The surface that this binder covers is mostly helical, a greasy groove lined with aromatic and aliphatic side chains and edged by acidic ones. It belongs to an integrase from Enterococcus, or perhaps to one domain of it; integrases are enzymes that cut and rejoin DNA. The binder is a nanobody, a single antibody domain that reaches its target mainly through three loops, CDR1, CDR2 and CDR3. Every structure and every binding outcome described here was computed from modelled complexes, and none was measured.

Target, integrase: MEKWRVERVKAVLKDFHYMEQYIKKLEREILVHYQEAGRRNSNEEIRLDVLTTKFWTIHTHMQIRDLKRSSFAVKKLLEECDNDTETIINELYIKKFTQYTMQGLVNQRIILVSLSTAKRLRDRFFEELDKQLDF
Starting nanobody: QVQLVESGGGLVQAGGSLRLSCVVSGSLFFFNPMGWYRQAPGKQRELVAAIASDGSTLYVDSVKGRFTISKDNAKKTVYLQMNSLKPEDTADYFCNLNLAGRPGYGVWGQGTQVTVSS

Backbone model:
């Protein structure tokens, strides 16, 4: 898995608990349908505003779709995975303040697998989540 | 929580080049459209270039062919490569992460000054 894809997976997991709030905020902003060009109107400003508005509007709609898909993918994968995988992901990648390393989870018997197995479980979860983040 | 940190501004002679960087915290880097804006003294802040999550770009005519916006996903950084700089490019340059479908709406960095001398 490419390095930037790993960083994307980590960032999505870190933001997981806050992602629903961002989606709701974005939906409210789009549904309000502000008068985008009214107060700055000239014929040249209207043309620039139209091009800029189309760019931002299209990509904001794509953003909301992709955030919802990502939030649902994390939730679904956490519900479907085994307890050791869930513990690894929650403790090391979702919690804002981590208390353990992977080795710590193994040594303290918080997960009941070897370090090498724990790394494979994490990598499998990352690969499955990454597939859901391809938009 | 999203934070933006710009860098790379400075003093440069006309015809020179600078590369601005904007480091972004959080996952919204991967989802939200981003852009560079500039504000000269006494002027309104104006769009320079924008980039969407899929790599689509938009440039204003005054910089097209001279400036390039790009992303480095691994560093969570948006760049503005500015070539063939002119004195009229002198401004404070601001990175923006768009939170809604309106230009300039969202999170802003503190800015980085670019001064182009003749």
């Amino acid at each position: 898995m490419e390095k930037w894809r790993v960083e994307r997976v980590k960032a999505v997991l870190k933001d997981f608990h806050y992602m629903e709030q961002y989606i709701k905020k974005l939906e409210r902003e789009i549904l309000v349908h502000y008068q985008e060009a009214g107060r700055r109107n000239s014929n040249e400003e209207i043309r620039l505003d139209v091009l800029t508005t189309k760019f931002w509007t299209i990509h904001t709609h794509m953003q909301i779709r992709d955030l919802k898909r990502s939030s649902f993918a994390v939730k679904k994968l956490l519900e479907e995975c085994d307890n050791d995988t869930e513990t690894i992901i929650n403790e090391l990648y979702i919690k804002k303040f981590t208390q353990y390393t992977m080795q710590g989870l193994v040594n303290q018997r918080i997960i009941l697998v070897s370090l090498s197995t724990a790394k494979r479980l994490r990598d499998r979860f990352f690969e499955e989540l990454d597939k859901q983040l391809d938009f | 929580q999203v934070q933006l940190v710009e860098s790379g501004g400075g003093l440069v002679q006309a015809g020179g080049s600078l590369r601005l960087s904007c480091v972004v915290s959080g996952s919204l880097f991967f989802f939200n459209p981003m852009g560079w804006y500039r504000q000269a003294p006494g002027k309104q802040r104006e769009l320079v270039a924008a980039i969407a999550s899929d790599g689509s770009t938009l440039y204003v005519d005054s910089v097209k062919g001279r400036f390039t916006i790009s992303k480095d996903n691994a560093k969570k950084t948006v760049y503005l490569q500015m070539n063939s700089l002119k004195p009229e490019d002198t401004a404070d340059y601001f990175c923006n992460l768009n939170l809604a479908g309106r230009p300039g709406y969202g999170v802003w960095g503190q800015g980085t000054q670019v001064t182009v001398s003749s």

Residues are numbered sequentially along each chain as shown, not by an antibody scheme. In the starting model, CDR1 lay along the target's Ala11, Val12 and Asp15 and reached over to Asp66, Leu67 and Ser70. CDR2 rested on the target's Phe55, Trp56 and His59. CDR3 met Thr52 and Trp56 with its Pro103, and the acidic Glu29 with its Arg102 and Tyr105. Each mutant below was compared with the parent sequence, meaning the best design up to that point.

The first swap was A50D, in CDR2. In the parent sequence, the binder's Ala50 was a small, nonpolar contact against the target's Phe55 and Trp56. The modelled interface deteriorated clearly, and the parent sequence stayed as it was. Asp50 could not be placed with confidence, so its contacts are unknown. A likely reason is that a negative charge was a poor match for two aromatic side chains.

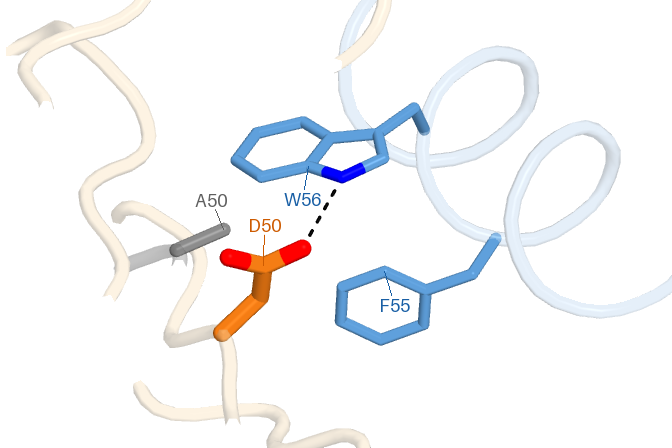
Close-up of A50D, with the old side chain in gray, the new one in orange and the target's Phe55 and Trp56 in blue. Dashes in these pictures mark polar contacts in a single prediction; a bond that most other predictions lack is treated as absent in the text.

The next mutant carried S27E, in CDR1. The binder's Ser27 sat against Ala11, Val12 and Asp15 of the target, with hydrogen bonds to Asp15 from both its side chain and its backbone. No clear change in binding was predicted, and the swap was not kept. Glu27 lay against Asp15, an acid beside an acid, which should be unfavorable. Neighboring Leu28 gained a backbone hydrogen bond to Asp15, however, and Phe31 gained contact with Met19, which may have offset the repulsion.

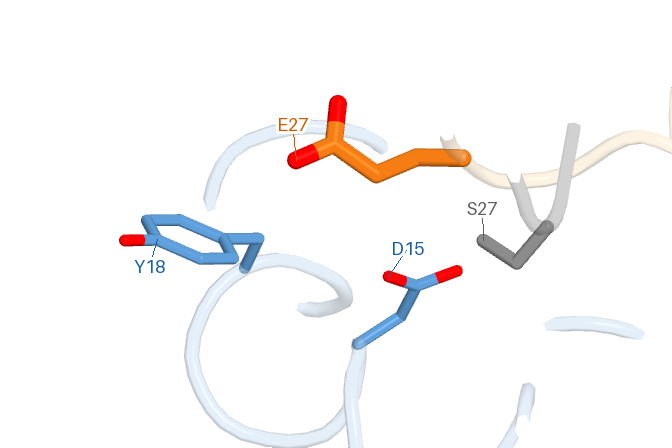
Close-up of S27E beside the target's Asp15 and Tyr18, with the old binder laid onto the new pose.

F31P changed another CDR1 residue. The parent's Phe31 filled a pocket formed by the target's Val12, Asp66, Leu67, Ser70 and Phe135. The mutant was predicted to impair binding, by a plain margin, so Phe31 remained. The model gave no trustworthy position for Pro31. Proline is smaller and has no aromatic ring, so it probably could not fill the same space.

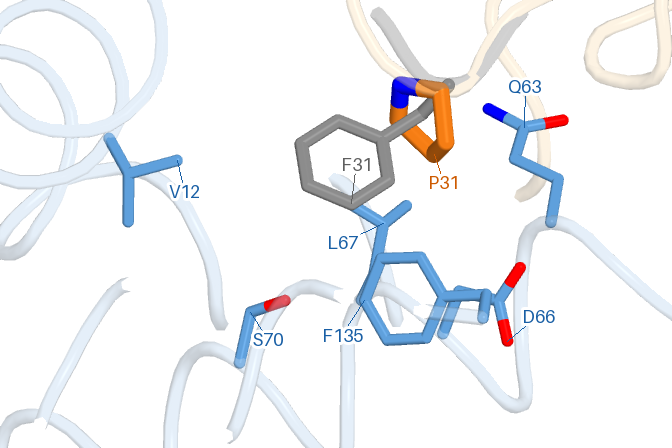
Close-up of F31P, laid onto the earlier design's pose, with the target's Val12, Gln63, Asp66, Leu67, Ser70 and Phe135.

F30D tested the residue next door. The binder's Phe30 lay across Glu7, Arg8 and Ala11 of the target, so the site offered an acid and a base side by side. A large loss was predicted, and the parent sequence was unchanged. The placement of Asp30 was too uncertain to interpret. The loss of a broad aromatic side chain is the simplest explanation, and any attraction to Arg8 evidently did not make up for it in the prediction.

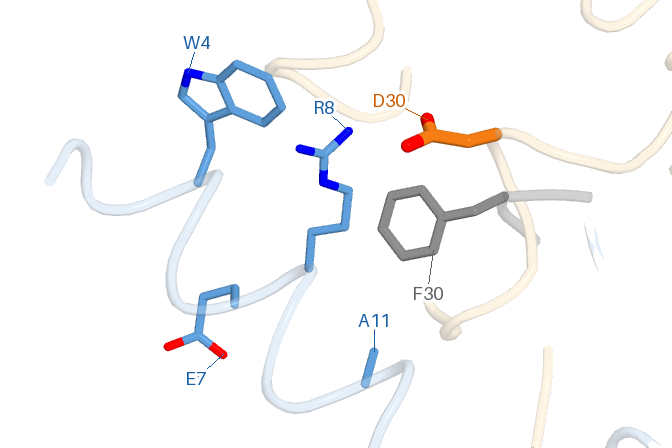
Close-up of F30D near the target's Trp4, Glu7, Arg8 and Ala11.

With S56M, attention moved to the edge of CDR2, where the parent's Ser56 made only slight contact with the target's Phe55 and His59. The longer, greasier methionine left predicted binding about level, and the parent sequence was retained. Met56 did rest more fully on both Phe55 and His59, but Pro103 in CDR3 lost its contact with Thr52. The gain at one place may have been cancelled by the loss at the other.

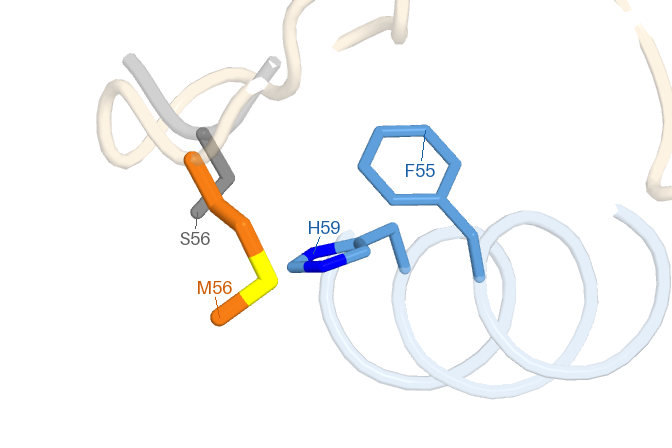
Close-up of S56M beside the target's Phe55 and His59.

F31I returned to the CDR1 pocket, where Phe31 still touched Val12, Asp66, Leu67, Ser70 and Phe135 of the target. Isoleucine is also nonpolar, but it is smaller and not aromatic. The swap was expected to hurt binding, again by a plain margin, and was dropped. The binder shifted on the target, leaving Ile31 against only Val12 and Asp15, while Pro33, Ala100 and Pro103 each lost a contact. Greasiness alone was probably not enough without the size and flatness of a ring.

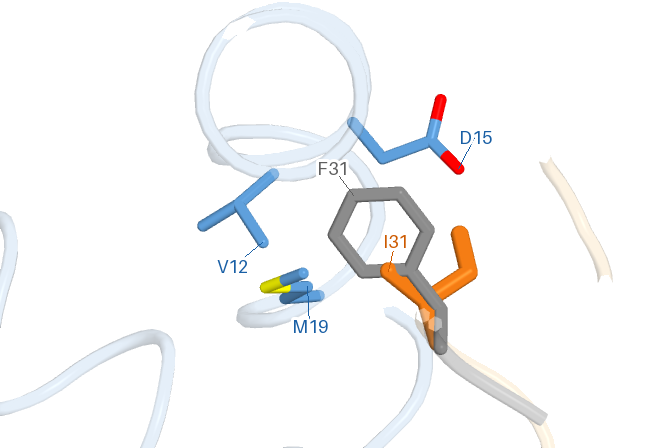
Close-up of F31I with the target's Val12, Asp15 and Met19, the old binder laid onto the new pose.

The T57M mutant altered a CDR2 residue at the margin of the interface. The binder's Thr57 only grazed the target's Phe55. The prediction showed no real difference, and threonine stayed. Met57 also did no more than graze Phe55, so the added length apparently found nothing new to hold.

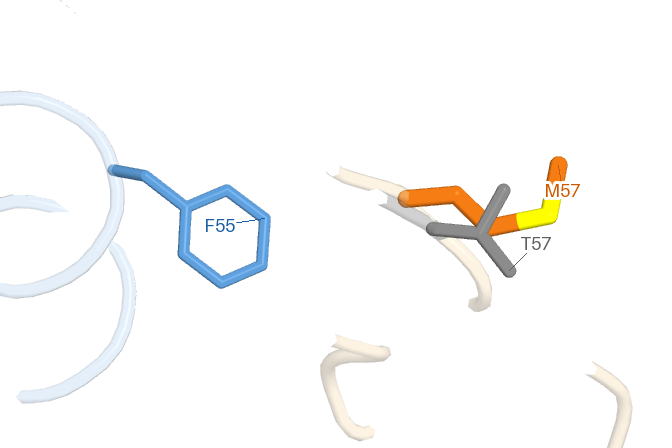
Close-up of T57M near the target's Phe55.

S27L put a purely nonpolar side chain where Ser27 had contacted Ala11, Val12 and Asp15 and formed its two hydrogen bonds to Asp15. Predicted binding was again roughly unchanged, and the parent sequence kept its serine. Leu27 touched Ala11 and Asp15 but made neither hydrogen bond, and Phe31 and Ala74 each lost a contact, with Ser70 and Trp4 respectively. Leucine's greasy contact with Ala11 may have repaid part of what was lost.

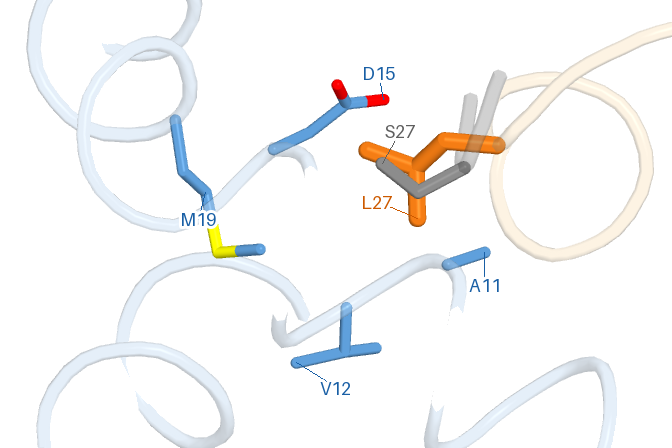
Close-up of S27L with the target's Ala11, Val12, Asp15 and Met19.

I51F enlarged a CDR2 residue that had little to do with the target directly, since the parent's Ile51 just brushed Phe55. The modelled interface deteriorated plainly, and the swap was not carried forward. Phe51 brushed Phe55 in the same way, so the listed contacts do not explain the result. The bulkier ring may have disturbed the binder's own loop, but the model does not show this directly.

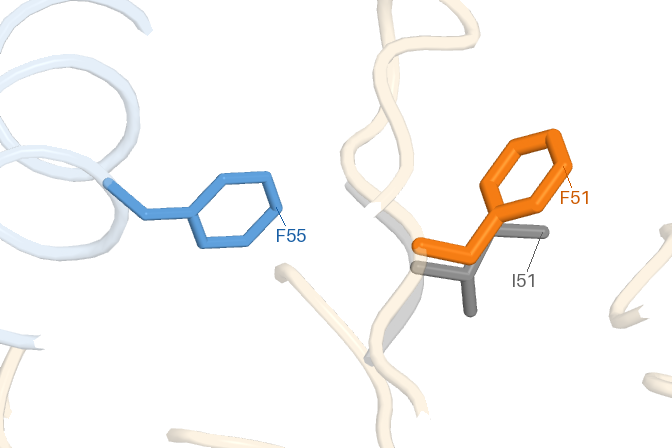
Close-up of I51F near the target's Phe55.

S56G went the opposite way from the earlier methionine, removing the side chain of Ser56 and with it most of what lightly touched Phe55 and His59. No meaningful gain or loss was predicted, and the serine stayed. Gly56 kept a faint contact with Phe55. Around it, Leu58 gained Thr52 and Pro103 gained Leu48, while Pro103 lost Thr52 and Ala74 lost Trp4. With small and large residues scoring alike, the position seems to have carried little of the binding.

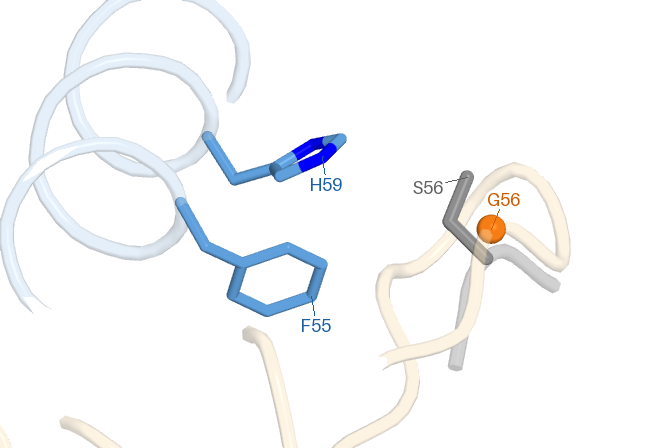
Close-up of S56G beside the target's Phe55 and His59.

P33A trimmed a CDR1 residue, the binder's Pro33, which lay against Trp56 and His59 of the target. This mutant was predicted to bind about as well as the parent sequence, which was left alone. Ala33 still met Trp56 but no longer reached His59, as its smaller size would suggest. Gly101 in CDR3 gained a backbone hydrogen bond to Thr60, which may have balanced the account.

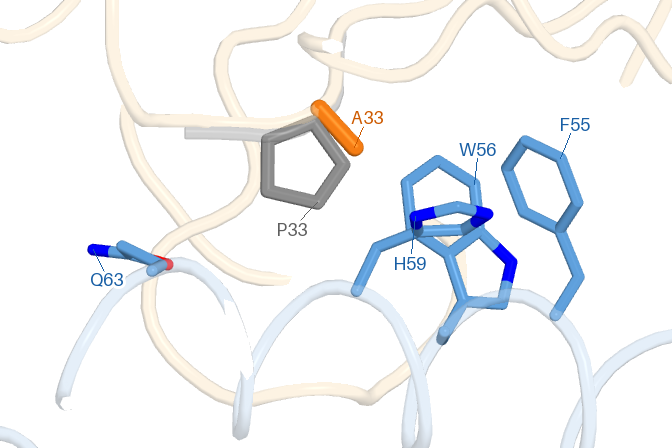
Close-up of P33A with the target's Phe55, Trp56, His59 and Gln63.

F31Y made a much finer change to the pocket residue: tyrosine keeps the ring of Phe31 and adds one hydroxyl group. The old side chain had touched Val12, Asp66, Leu67, Ser70 and Phe135. A plain gain was predicted, and F31Y became part of the parent sequence. Tyr31 held all of those contacts, added Met19 and formed a hydrogen bond to Ser70. The hydroxyl probably gave the polar part of the pocket a partner at no cost to the aromatic contact.

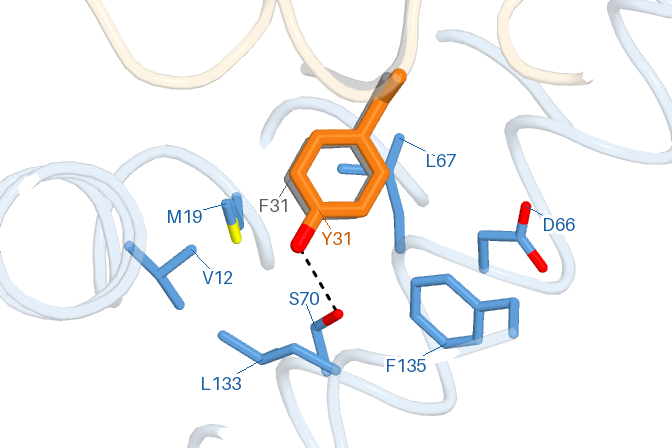
Close-up of F31Y in the pocket of the target's Val12, Met19, Asp66, Leu67, Ser70, Leu133 and Phe135.

Y31W then asked whether a larger aromatic would serve in place of Tyr31, with its wide set of contacts and its hydrogen bond to Ser70. The swap was predicted to impair binding severely, so tyrosine stayed. Trp31 touched only Val12. Arg102 formed a salt bridge with Glu29, but Ser27 lost its contacts with Val12 and Asp15 and its backbone hydrogen bond. The larger double ring was probably too big for this pocket.

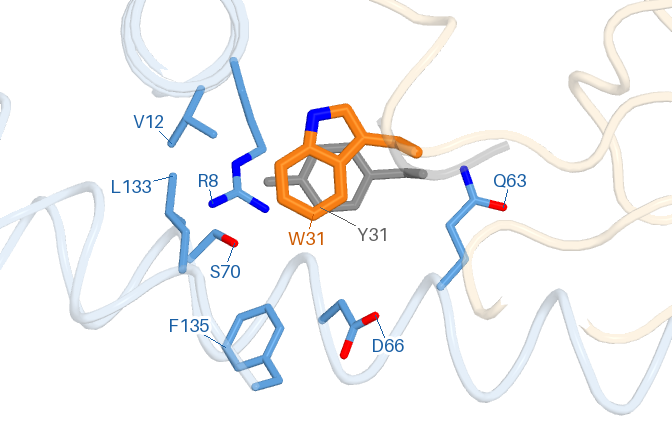
Close-up of Y31W with the target's Arg8, Val12, Gln63, Asp66, Ser70, Leu133 and Phe135.

Y31H offered a smaller, more polar ring at the same place, where Tyr31 spanned Val12, Met19, Asp66, Leu67, Ser70 and Phe135. Again the modelled interface deteriorated by a wide margin, and Tyr31 was retained. His31 had no reliable placement. Although it is aromatic and could in principle interact with Asp66, its smaller, more polar ring was probably a weaker match for the greasy walls.

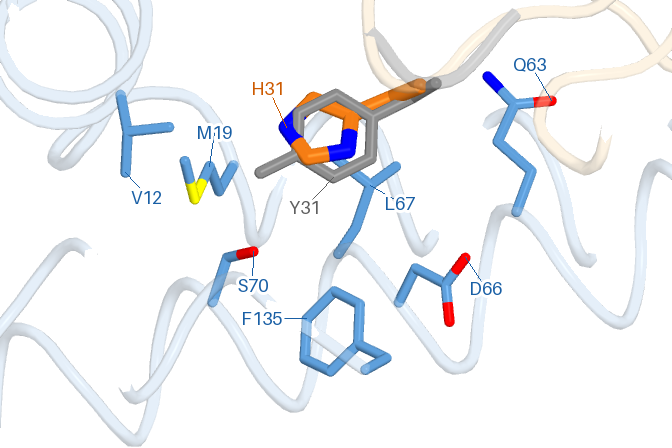
Close-up of Y31H with the target's Val12, Met19, Gln63, Asp66, Leu67, Ser70 and Phe135.

N32A removed a polar CDR1 side chain. The parent's Asn32 made hydrogen bonds to Tyr22 and Gln63 of the target and rested against Gln63. The swap was predicted to improve binding plainly, and N32A joined F31Y in the parent sequence. Ala32 made only a faint contact with Gln63. Leu28 gained Leu67, while Leu99 lost Tyr22. On contacts alone this looks like a loss, so they do not account for the gain; perhaps burying the polar amide had cost more than its hydrogen bonds returned.

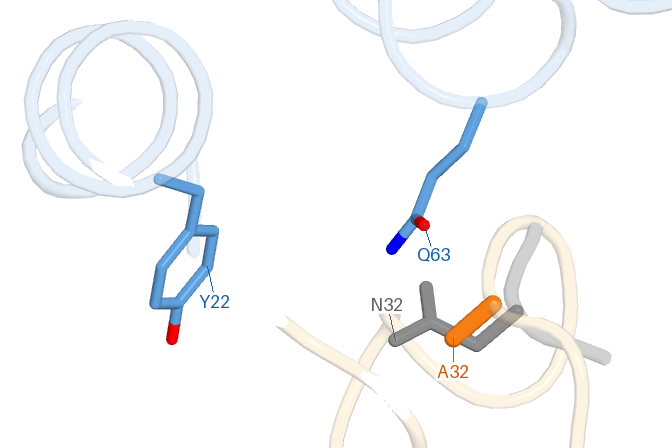
Close-up of N32A beside the target's Tyr22 and Gln63.

A100H moved to CDR3, where the binder's small Ala100 sat against the target's Glu29. The swap was expected to help, again by a plain margin, and A100H was added to the parent sequence. His100 formed a hydrogen bond to Glu29. Elsewhere, Tyr31 gained Gln63, Leu58 gained Leu51 and Asn98 gained a hydrogen bond to Tyr22, while Leu28 lost Leu67 and both Pro33 and Ala50 lost Trp56. A polar ring that can carry a positive charge is a sensible partner for an acid.

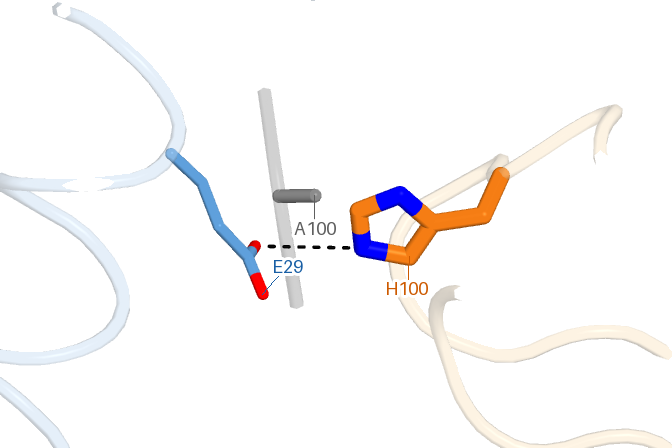
Close-up of A100H beside the target's Glu29, with the old binder laid onto the new pose.

S27N revisited the start of CDR1, where Ser27 still contacted Ala11, Val12 and Asp15 and bonded to Asp15 through both side chain and backbone. A large loss was predicted, and serine stayed. Asn27 kept a hydrogen bond to Asp15 and contact with Ala11, but the backbone hydrogen bond was gone and the binder had shifted. Tyr31 lost Ser70 and Phe135, although Pro33, Ala50 and Asn98 all gained Trp56. The bulkier amide may have pushed CDR1 out of place, though the contacts do not settle the matter.

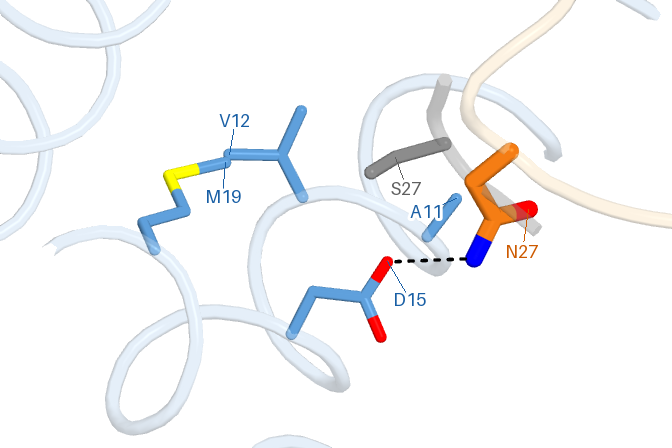
Close-up of S27N with the target's Ala11, Val12, Asp15 and Met19.

Y31I tried a branched aliphatic in the pocket once more, this time in place of Tyr31, which touched Val12, Gln63, Asp66, Leu67, Ser70 and Phe135 and hydrogen-bonded to Ser70. The prediction was a severe loss, and the parent sequence stood. Ile31 kept only Gln63 and Leu67. Without a ring or a hydroxyl group, it probably left much of the pocket unfilled.

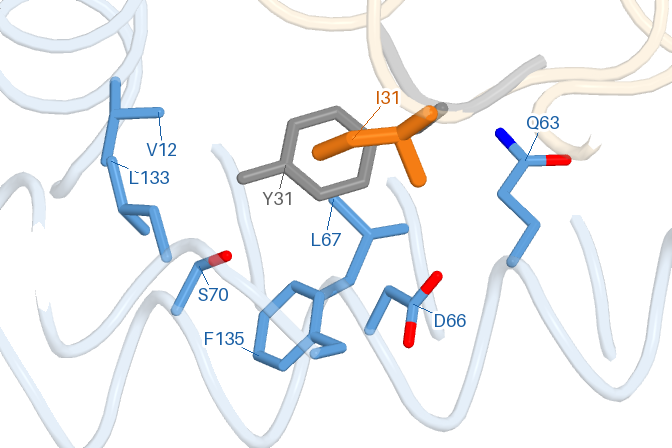
Close-up of Y31I with the target's Val12, Gln63, Asp66, Leu67, Ser70, Leu133 and Phe135.

The best design overall was therefore the parent sequence carrying F31Y, N32A and A100H, with a large predicted gain over the starting nanobody and a confidently modelled interface.

Best design: QVQLVESGGGLVQAGGSLRLSCVVSGSLFFYAPMGWYRQAPGKQRELVAAIASDGSTLYVDSVKGRFTISKDNAKKTVYLQMNSLKPEDTADYFCNLNLHGRPGYGVWGQGTQVTVSS

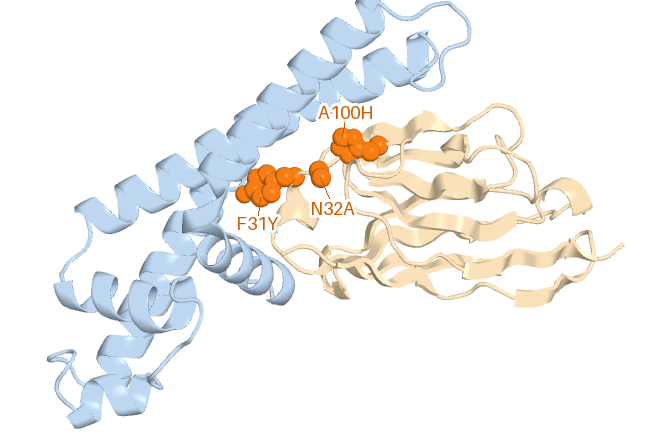
The whole final complex, with the target in pale blue, the binder in pale orange and the side chains that differ from the start as orange spheres.

What this target wanted, according to the predictions, was above all a well-filled pocket at binder position 31. Tyrosine was favored there, since it could line Val12, Leu67 and Phe135 and also bond to Ser70. Phenylalanine was second best, and proline, isoleucine, tryptophan and histidine were all to be avoided. Position 30 favored an aromatic side chain over an acid against the target's first helical stretch, and position 50 favored a small, uncharged residue against Phe55 and Trp56. Near Glu29, a side chain at position 100 that could hydrogen-bond to the acid was favored over alanine. At position 32, small and nonpolar did better than polar, for reasons the contacts leave open.

Position 27 called for more caution. Glutamate and leucine were tolerated in the starting design, while asparagine was predicted to be very harmful in the later one, so keeping serine was the safest choice. Positions 33, 56 and 57 accepted the few changes tried with little predicted effect, whereas a larger ring at position 51 was best avoided even though that residue hardly met the target. The broader lesson the predictions favored was to fit the aromatic pocket closely, offer the acidic edge a suitable polar partner, and keep acids away from the greasy center.